The target was a CinA family protein from Bacteria, and the chain used may be only one domain of it: MPLSPEERIKRALTGAGETLALAESCTGGLIASRITGVAGSSEYFDRGLVTYSQRAKAELLGVSGEIFRLYGEVSEECALAMARGLLERHGATVAASVTGIAGPGGGTPEKPVGTVWIAWGGPEGLTSELLSLSGDRAAVQARAAGEVLLRLAVFAEKRRRKG

The starting binder was a minibinder of 73 residues: SELADDLLDTRSKVKSAGHSYKRKVKNAKIEYEEKKASPSSGVTVKEAFIEMIRKIIKAPITLIKDVIKALNQ

Computed backbone of the complex, before any changes:
């Protein structure tokens, strides 16, 4: 059986001096739950922040109110700021963030249900990506978490090879 | 597979570059509209417009550089 993304993350980060931190909104802690579901994750996983409100994003991650006013919580700018907050304020060497619209409500024509922005990386730089996910609320949440975990696994494995 | 992971990573970085390009153009317009609506003593509306145009012209150059970097990783 091939390793899950979270098992790949464990293999890549354990013993490498890495500290993983997560900032979740629409996924509600589901990414952190999958990480901690792998035994030994405490060796690299430091914290998962569920920043479900704008206030939580501002207070815990330093996301500027200007981002909320100009771009909204579900935006590339917000996802990047959330991930930067993990790196700058929470001591992460590997970070990921997710913000989006799981539904069934909350969508607009410009940002329909299933719109999810993710960001991931380290101090060397962040990558962001727009996901357009289908399904009901639970499916959007689970798919968003899976996509973040896959990208983290790939990032962590590439970083390990460089180190 | 490692090839599949590399293709995923490259695709993500190219998509990120494209979104960054769109964001820079959008932000330049938003910043101009805010300065036009609430001009400061240090920046005229015409100066703000020229600044917006400079940012919009630079954005595709940055996009090309980002895409080339992603393809050469």
């Amino acid at each position: 059986m091939p390793l899950s993304p979270e098992e790949r993350i464990k293999r890549a980060l354990t013993g490498a001096g890495e500290t993983l931190a997560l900032a979740e909104s629409c996924t509600g802690g589901l990414i952190a739950s999958r990480i901690t579901g792998v035994a030994g994750s405490s060796e690299y996983f430091d914290r998962g922040l569920v920043t479900y409100s704008q206030r939580a994003k501002a207070e815990l991650l330093g996301v500027s109110g200007e981002i909320f006013r100009l771009y909204g919580e579900v935006s590339e700018e917000c996802a990047l700021a959330m991930a930067r907050g993990l790196l700058e304020r929470h001591g992460a060497t590997v970070a990921a963030s997710v913000t989006g619209i799981a539904g069934p409500g909350g969508g607009t024509p410009e940002k329909p249900v299933g719109t999810v922005w993710i960001a991931w990386g380290g101090p060397e730089g962040l990558t962001s990506e727009l996901l357009s996910l289908s399904g009901d609320r639970a499916a959007v949440q689970a798919r968003a978490a899976g996509e973040v975990l896959l990208r983290l696994a790939v990032f962590a494995e590439k970083r390990r090879r460089k180190g | 597979s490692e090839l599949a992971d590399d293709l995923l990573d490259t695709r993500s970085k190219v998509k990120s570059a494209g979104h960054s390009y769109k964001r820079k153009v959008k932000n330049a317009k938003i910043e101009y509209e805010e300065k036009k609506a609430s001009p400061s003593s240090g920046v005229t509306v015409k100066e703000a417009f020229i600044e917006m145009i400079r940012k919009i012209i630079k954005a595709p150059i940055t996009l090309i550089k980002d895409v080339i970097k992603a393809l050469n990783q």

The binder met the target through its first helix, which ran across a site built from both helices and strands. At one end, binder D5 and D6 formed salt bridges with target R8 and K158, and binder L8 lay against target L150. In the middle, binder S12, K15 and S16 met target W120, S128 and E129 on the strands, and H19 rested on W117 and L130. Toward the other end, binder R23 paired with target E76, while N27 and I30 sat against Y71. Structures, contacts and binding effects were all computed with a model, and nothing was measured.

The first mutant combined two edits on helix 1, S16T and E34V. S16 hydrogen-bonded to target S128, at both its side chain and its backbone. E34 formed a salt bridge with target R69 but also sat near E66, a like charge. Now, when it came to S16T with E34V, predicted binding to the target got worse, and the parent sequence was kept. The model gave no dependable placement for either new side chain, so the contacts did not explain the loss. Threonine keeps the hydroxyl of serine but is bulkier, which may have mattered in a close-fitting spot.

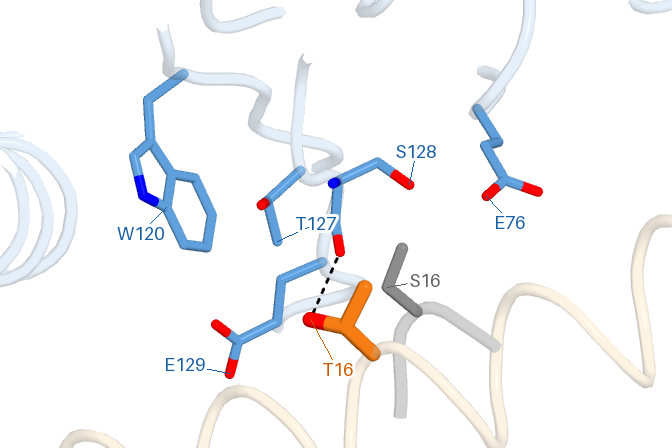
The S16T edit, with the old side chain in gray, the new one in orange and target residues E76, W120, T127, S128 and E129 in blue. Here and below, any dashes link polar atoms that lie close in one sampled model; a bond that most other predictions lack is treated as absent in the text.

The next mutant carried D5E and H19F. D5 formed a salt bridge with target R8 and touched V154, with the like charge of E157 nearby. H19 lay against target W117 and L130. From what the model said, D5E with H19F likely diminished binding, and the parent sequence stayed in place. Neither new residue was positioned with confidence. D5E kept the negative charge and H19F kept an aromatic ring, so charge and aromaticity alone did not account for the result, and the two edits could not be separated.

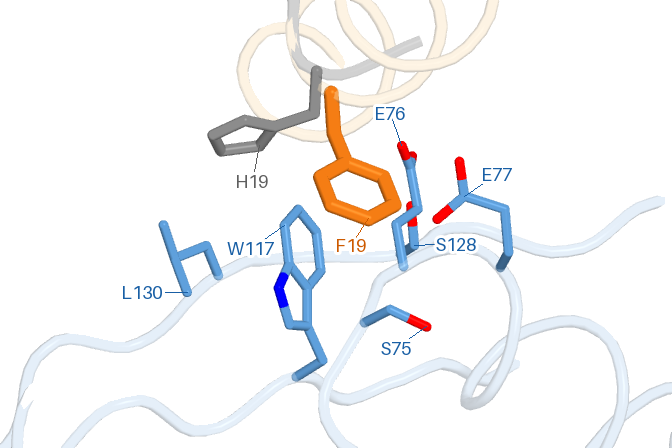
The H19F edit, laid onto the earlier design's pose, near target residues S75, E76, E77, W117, S128 and L130.

H19 was then edited alone, to asparagine. In the parent sequence this histidine still rested on target W117 and L130. The H19N binder was predicted to be a stronger hit than the running best, and it became the new parent sequence. N19 kept its contact with W117 but lost the one with L130, and the salt bridge between binder D9 and target K158 also disappeared. The modelled contacts therefore did not explain the gain. One possibility is that a smaller, uncharged polar side chain was easier to accommodate here.

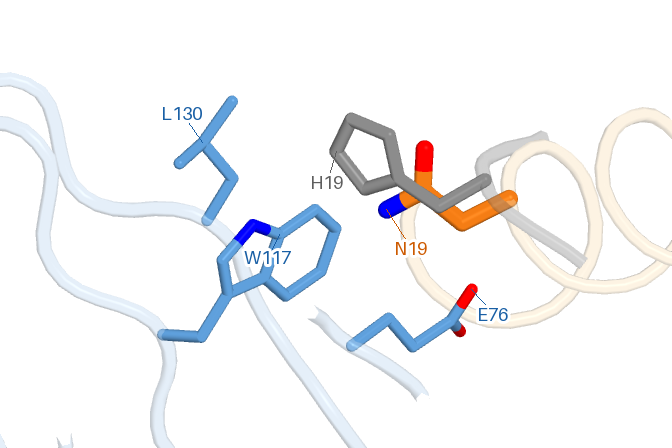
The H19N edit beside target residues E76, W117 and L130.

Two neighboring edits followed, K26R and N27D. K26 made only marginal contact with target Y71, whereas N27 hydrogen-bonded to that tyrosine. The K26R and N27D substitutions together enhanced predicted affinity for the target by a large margin, and both were carried forward. R26 now hydrogen-bonded to Y71, lay against its ring and formed a salt bridge with E77, while D27 was left with little contact. Elsewhere, D9 regained its salt bridge with K158, and N19 moved off W117. Arginine's broad, positively charged end group probably suited an aromatic ring beside an acid, though the share owed to D27 was not isolated.

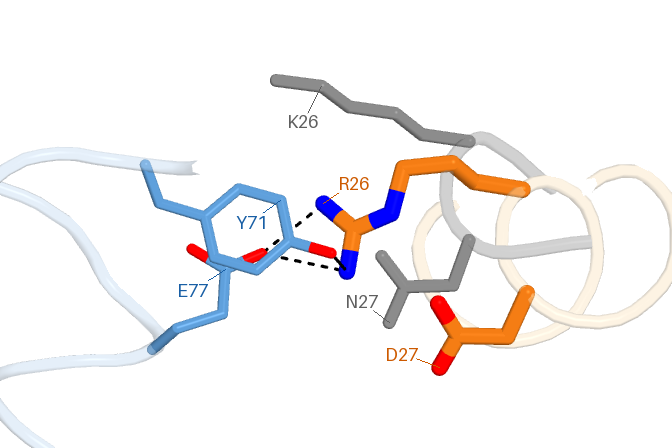
The K26R and N27D edits beside target residues Y71 and E77.

The following mutant joined N19H, which restored the original histidine, to K24I. In the parent sequence N19 lay against target E76, and K24 had no lasting contact with the target. Taken together, the N19H and K24I edits were predicted to bind the target far less tightly than the running best, so the parent sequence was unchanged. H19 touched both E76 and W117, and K15 gained contacts with E129 and the backbone of L130. Against that, D9 lost V154, S16 lost T127 and R23 lost its packing on E76. I24 still met nothing steadily. The contacts were mixed, and the blame could not be assigned to either edit.

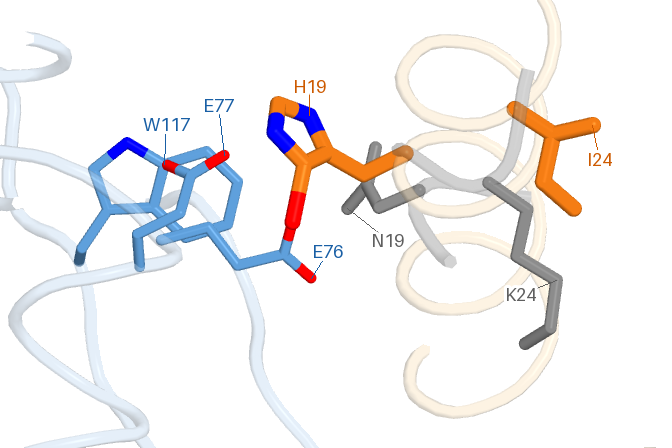
The N19H edit, made together with K24I, beside target residues E76, E77 and W117.

S12Q was tested alone. S12 sat against target W120 and hydrogen-bonded to E129. Now, when it came to S12Q, predicted binding to the target got much worse, and the parent sequence remained. The glutamine could not be placed reliably. It is polar, as serine is, but considerably longer, so the likelier problem was size.

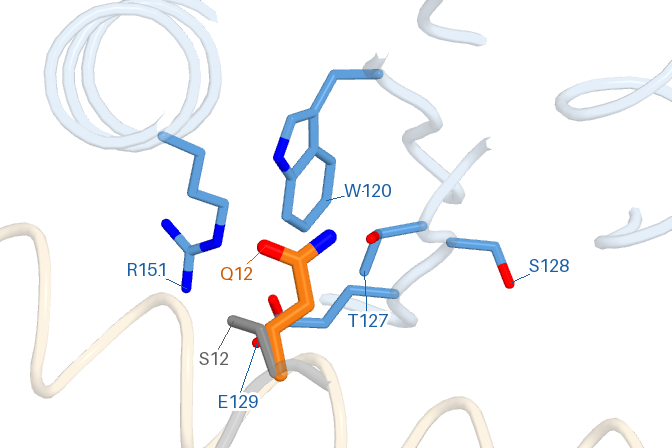
The S12Q edit, laid onto the earlier design's pose, near target residues W120, T127, S128, E129 and R151.

The next mutant again carried N19H, this time with R26K. N19 touched target E76, and R26 held Y71 through a hydrogen bond and packing while pairing with E77. From what the model said, N19H with R26K likely diminished binding severely, and neither edit was kept. H19 reached E76 and W117, and K15 again gained contacts with E129 and the backbone of L130, but K26 had no stable contact with the target. Lysine keeps the positive charge but lacks arginine's broad end group, which may be why the hold on Y71 and E77 was lost.

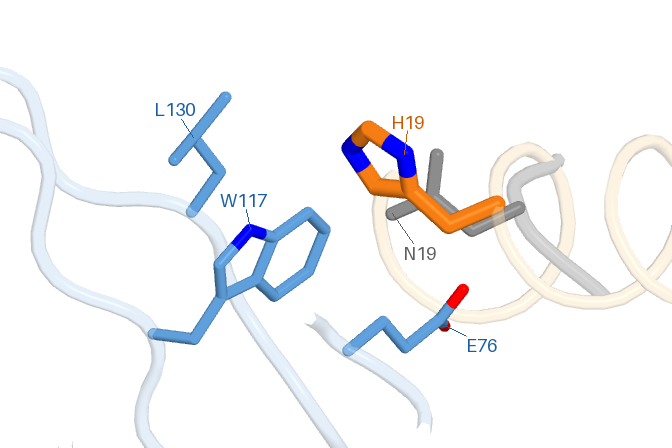
The N19H edit, made together with R26K, beside target residues E76, W117 and L130.

K13Q was another single edit. K13 only grazed target T127. The K13Q binder was predicted to be a comparable hit to the running best, and the parent sequence was retained. Q13 hydrogen-bonded to T127 and lay against it, while D9 lost its packing on K158. The new polar contact may have been offset by that loss, or may simply have been worth little at the edge of the site.

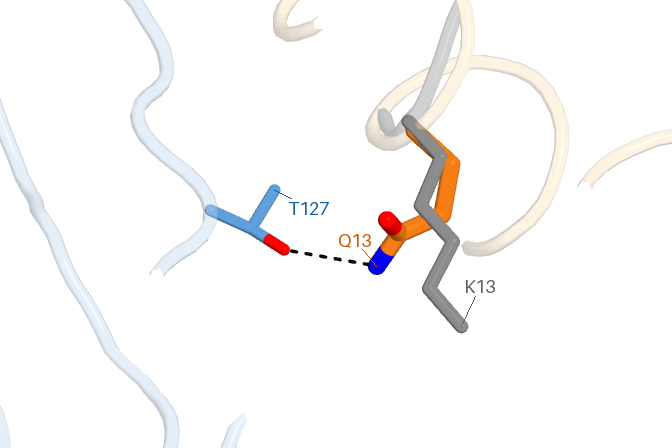
The K13Q edit beside target residue T127.

The next pair was R23N, on helix 1, and Q73W, at the binder's final residue. R23 formed a salt bridge with target E76 and lay against E76 and E77, and Q73 had slight contact with K158. The R23N and Q73W substitutions together sharply reduced predicted affinity for the target, leaving the parent sequence as it was. N23 hydrogen-bonded to both E76 and E77, W73 found no steady partner, and the salt bridge from D9 to K158 was lost. Asparagine carries no charge, so its hydrogen bonds probably did not make up for arginine's attraction to two acids.

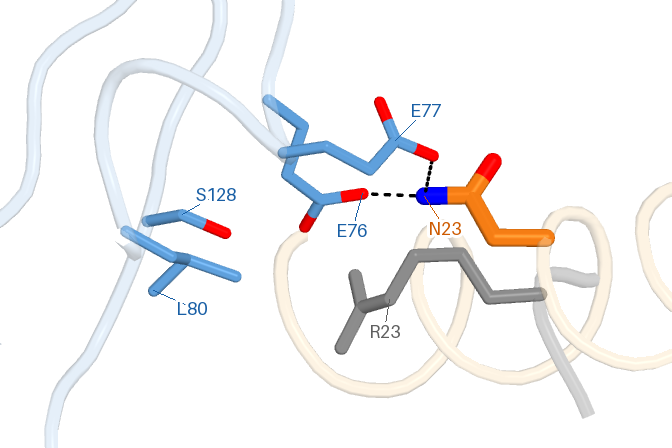
The R23N edit beside target residues E76, E77, L80 and S128.

L8K was then combined with K15M. L8 lay against target L150, and K15 had only faint contact with E129. Taken together, the L8K and K15M edits were predicted to bind the target far less tightly than the running best, and the parent sequence was kept. Neither side chain had a trustworthy position. Placing a charged lysine where a greasy leucine had met another leucine was probably unfavorable, although the effect of K15M was not separated.

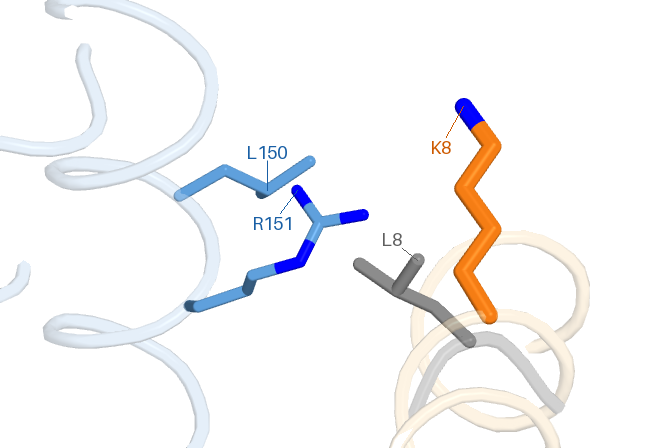
The L8K edit, laid onto the earlier design's pose, near target residues L150 and R151.

E2P and S16L came next. E2 had no regular contact with the target, while S16 touched T127 and hydrogen-bonded to the side chain and backbone of S128. Now, when it came to E2P with S16L, predicted binding to the target got far worse, and the parent sequence stood. The model was unsure of both new residues. Leucine is larger than serine and cannot hydrogen-bond through its side chain, so it could not have replaced the contacts with S128.

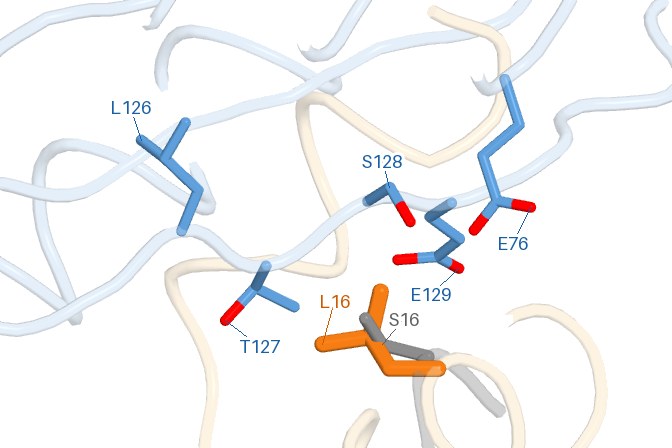
The S16L edit, laid onto the earlier design's pose, near target residues E76, L126, T127, S128 and E129.

S12 was edited again, alone, to isoleucine. The serine was still against target W120 and hydrogen-bonded to E129. From what the model said, S12I likely diminished binding by a wide margin, and the parent sequence was not replaced. No firm pose emerged for I12. Isoleucine is bulkier than serine and has no polar group to offer E129, and its bulk is the feature it shares with glutamine at this position.

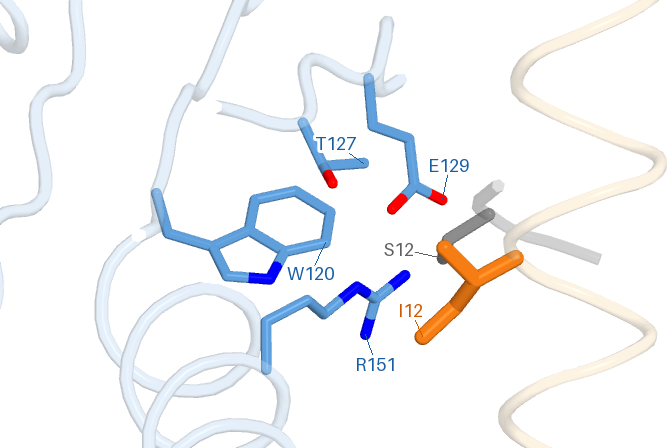
The S12I edit beside target residues W120, T127, E129 and R151.

The next mutant paired D5Y with S16N. D5 formed its salt bridge with target R8 and touched V154, and S16 kept its contacts with T127 and S128. The D5Y and S16N binder was predicted to be a much weaker hit than the running best, and neither edit was adopted. Both new side chains were left without a clear placement. Tyrosine removed the negative charge facing R8, and asparagine was larger than serine; either change could have contributed.

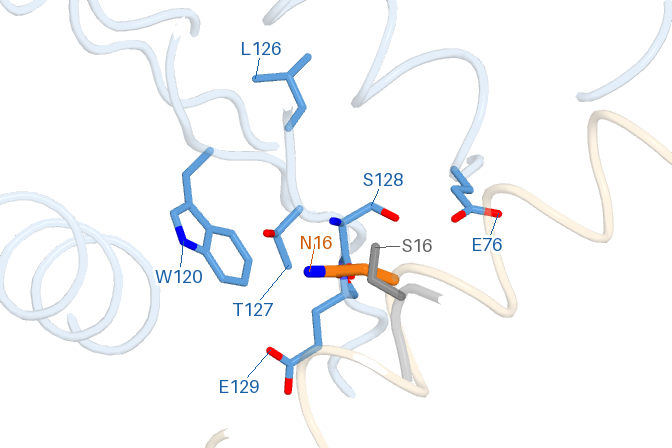
The S16N edit, laid onto the earlier design's pose, near target residues E76, W120, L126, T127, S128 and E129.

D27V was tested alone. D27 made only slight contact with target Y71. The D27V substitution strongly reduced predicted affinity for the target, and the aspartate was kept. V27 had no reliable pose. The thin contact made by D27 did not explain so large a drop; the loss of a charged, polar side chain may have mattered in some way the contacts did not show.

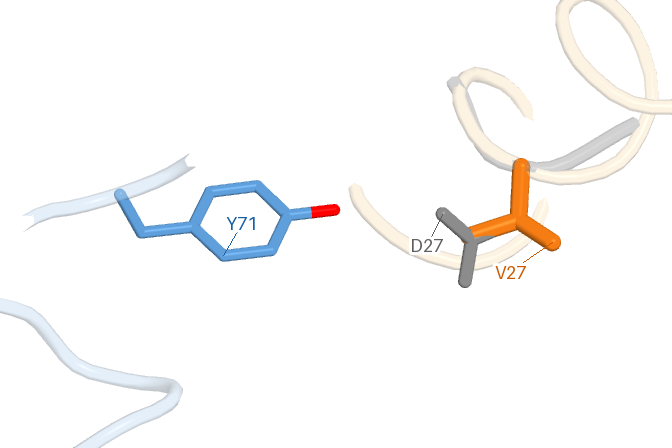
The D27V edit beside target residue Y71.

S16D was also a single edit, at the serine that touched target T127 and hydrogen-bonded to S128. Taken alone, the S16D variant was predicted to bind the target far less tightly than the running best, so the parent sequence held. D16 could not be positioned confidently. Aspartate can accept hydrogen bonds, but it is larger than serine and brought a negative charge close to target E129, which was probably unwelcome.

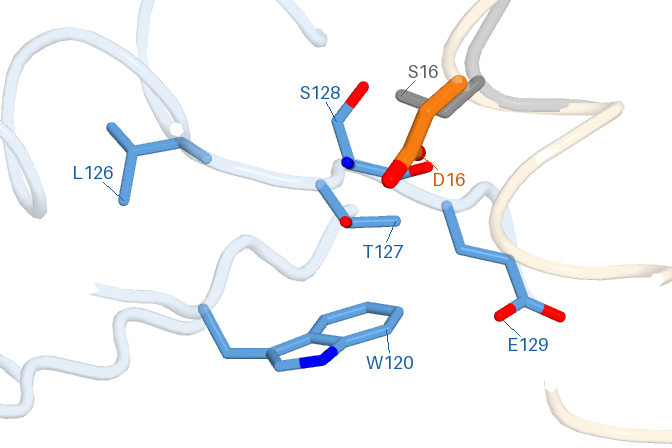
The S16D edit, laid onto the earlier design's pose, near target residues W120, L126, T127, S128 and E129.

R11L and I30W were then made together. R11 formed a salt bridge with target E129, despite the like charge of R151 nearby, and I30 had marginal contact with Y71. Now, when it came to R11L with I30W, predicted binding to the target got much worse, and the parent sequence was retained. Neither replacement settled into a credible position. Leucine could not form the salt bridge with E129, a plausible part of the loss, but the influence of W30 remained unknown.

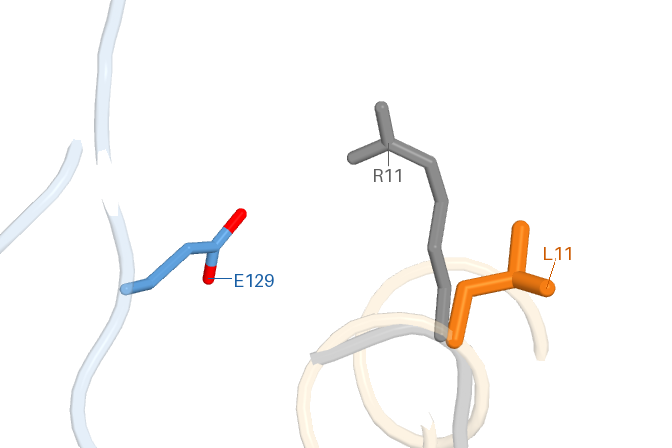
The R11L edit, laid onto the earlier design's pose, near target residue E129.

The next mutant changed both arginines near the target's acidic pair, as R23I and R26Y. R23 held E76 and touched E77, while R26 bonded to E77 and Y71. From what the model said, R23I with R26Y likely diminished binding heavily, and both arginines stayed. The new side chains had no dependable placement. The pair of edits removed two positive charges facing E76 and E77, which probably weakened the attraction there.

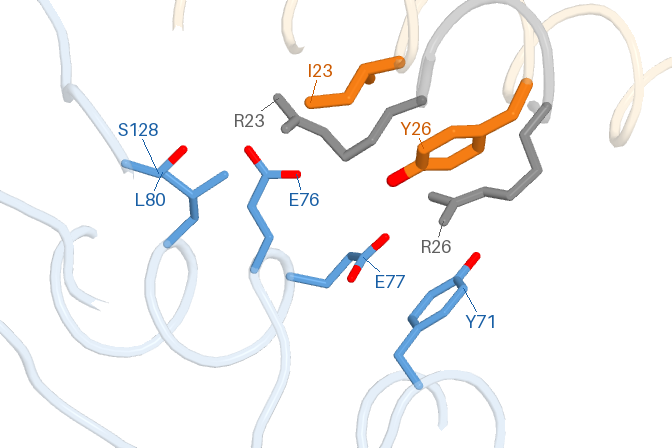
The R26Y and R23I edits, laid onto the earlier design's pose, near target residues Y71, E76, E77, L80 and S128.

The last mutant combined I30K on helix 1 with P60G on helix 2. I30 made slight contact with target Y71, and P60 had no steady contact with the target. The I30K and P60G binder was predicted to be a stronger hit than the running best, and both edits were adopted. K30 formed a salt bridge with E66, while G60 still lay away from the target. A positive charge facing an acid probably helped, though P60G was not tested separately.

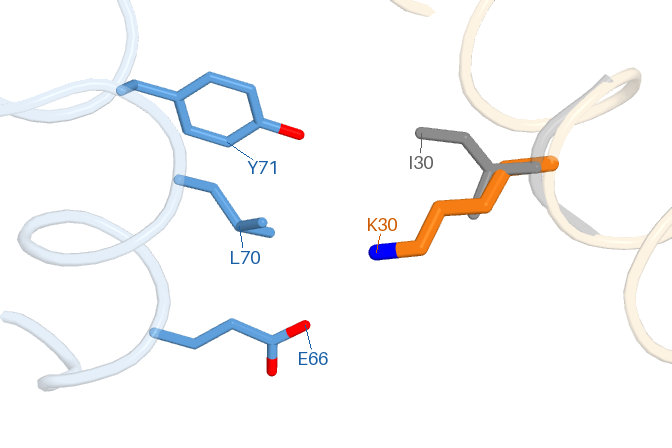
The I30K edit beside target residues E66, L70 and Y71.

This was the overall best design, and it was predicted to bind far better than the starting one. It carried H19N, K26R, N27D, I30K and P60G: SELADDLLDTRSKVKSAGNSYKRKVRDAKKEYEEKKASPSSGVTVKEAFIEMIRKIIKAGITLIKDVIKALNQ

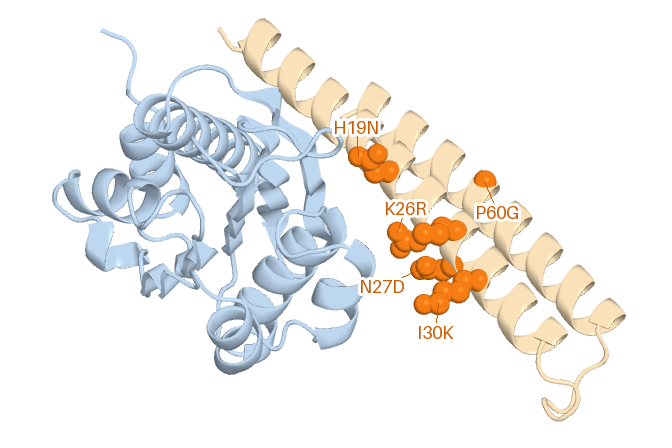
The whole final complex, with the target in pale blue, the binder in pale orange and the side chains that differ from the start as orange spheres.

The predictions favored a binder whose first helix matched the target's charges along its length. Near target Y71, E76 and E77, they favored arginine at binder positions 23 and 26, and lysine at position 30 opposite E66 looked useful, although it arrived with P60G. R11 faced E129 and was best left positively charged, and D5 and D6 supplied negative charge to R8 and K158. Of these, D5 was changed only alongside other edits, and D6 was never changed.

In the middle of the helix, the predictions favored small serines at positions 12 and 16. Glutamine and isoleucine at 12, and aspartate at 16, each did badly alone; threonine, leucine and asparagine at 16 also fared worse, but with other edits present. L8 suited the greasy patch at L150, and a charge there was best avoided, with the same caution about a paired edit. Asparagine was favored over histidine at 19, and aspartate over valine at 27, for reasons the contacts left unclear. Position 13 tolerated either lysine or glutamine. Overall, the things to avoid were bulk at the two serines and the loss of positive charge opposite the target's acids.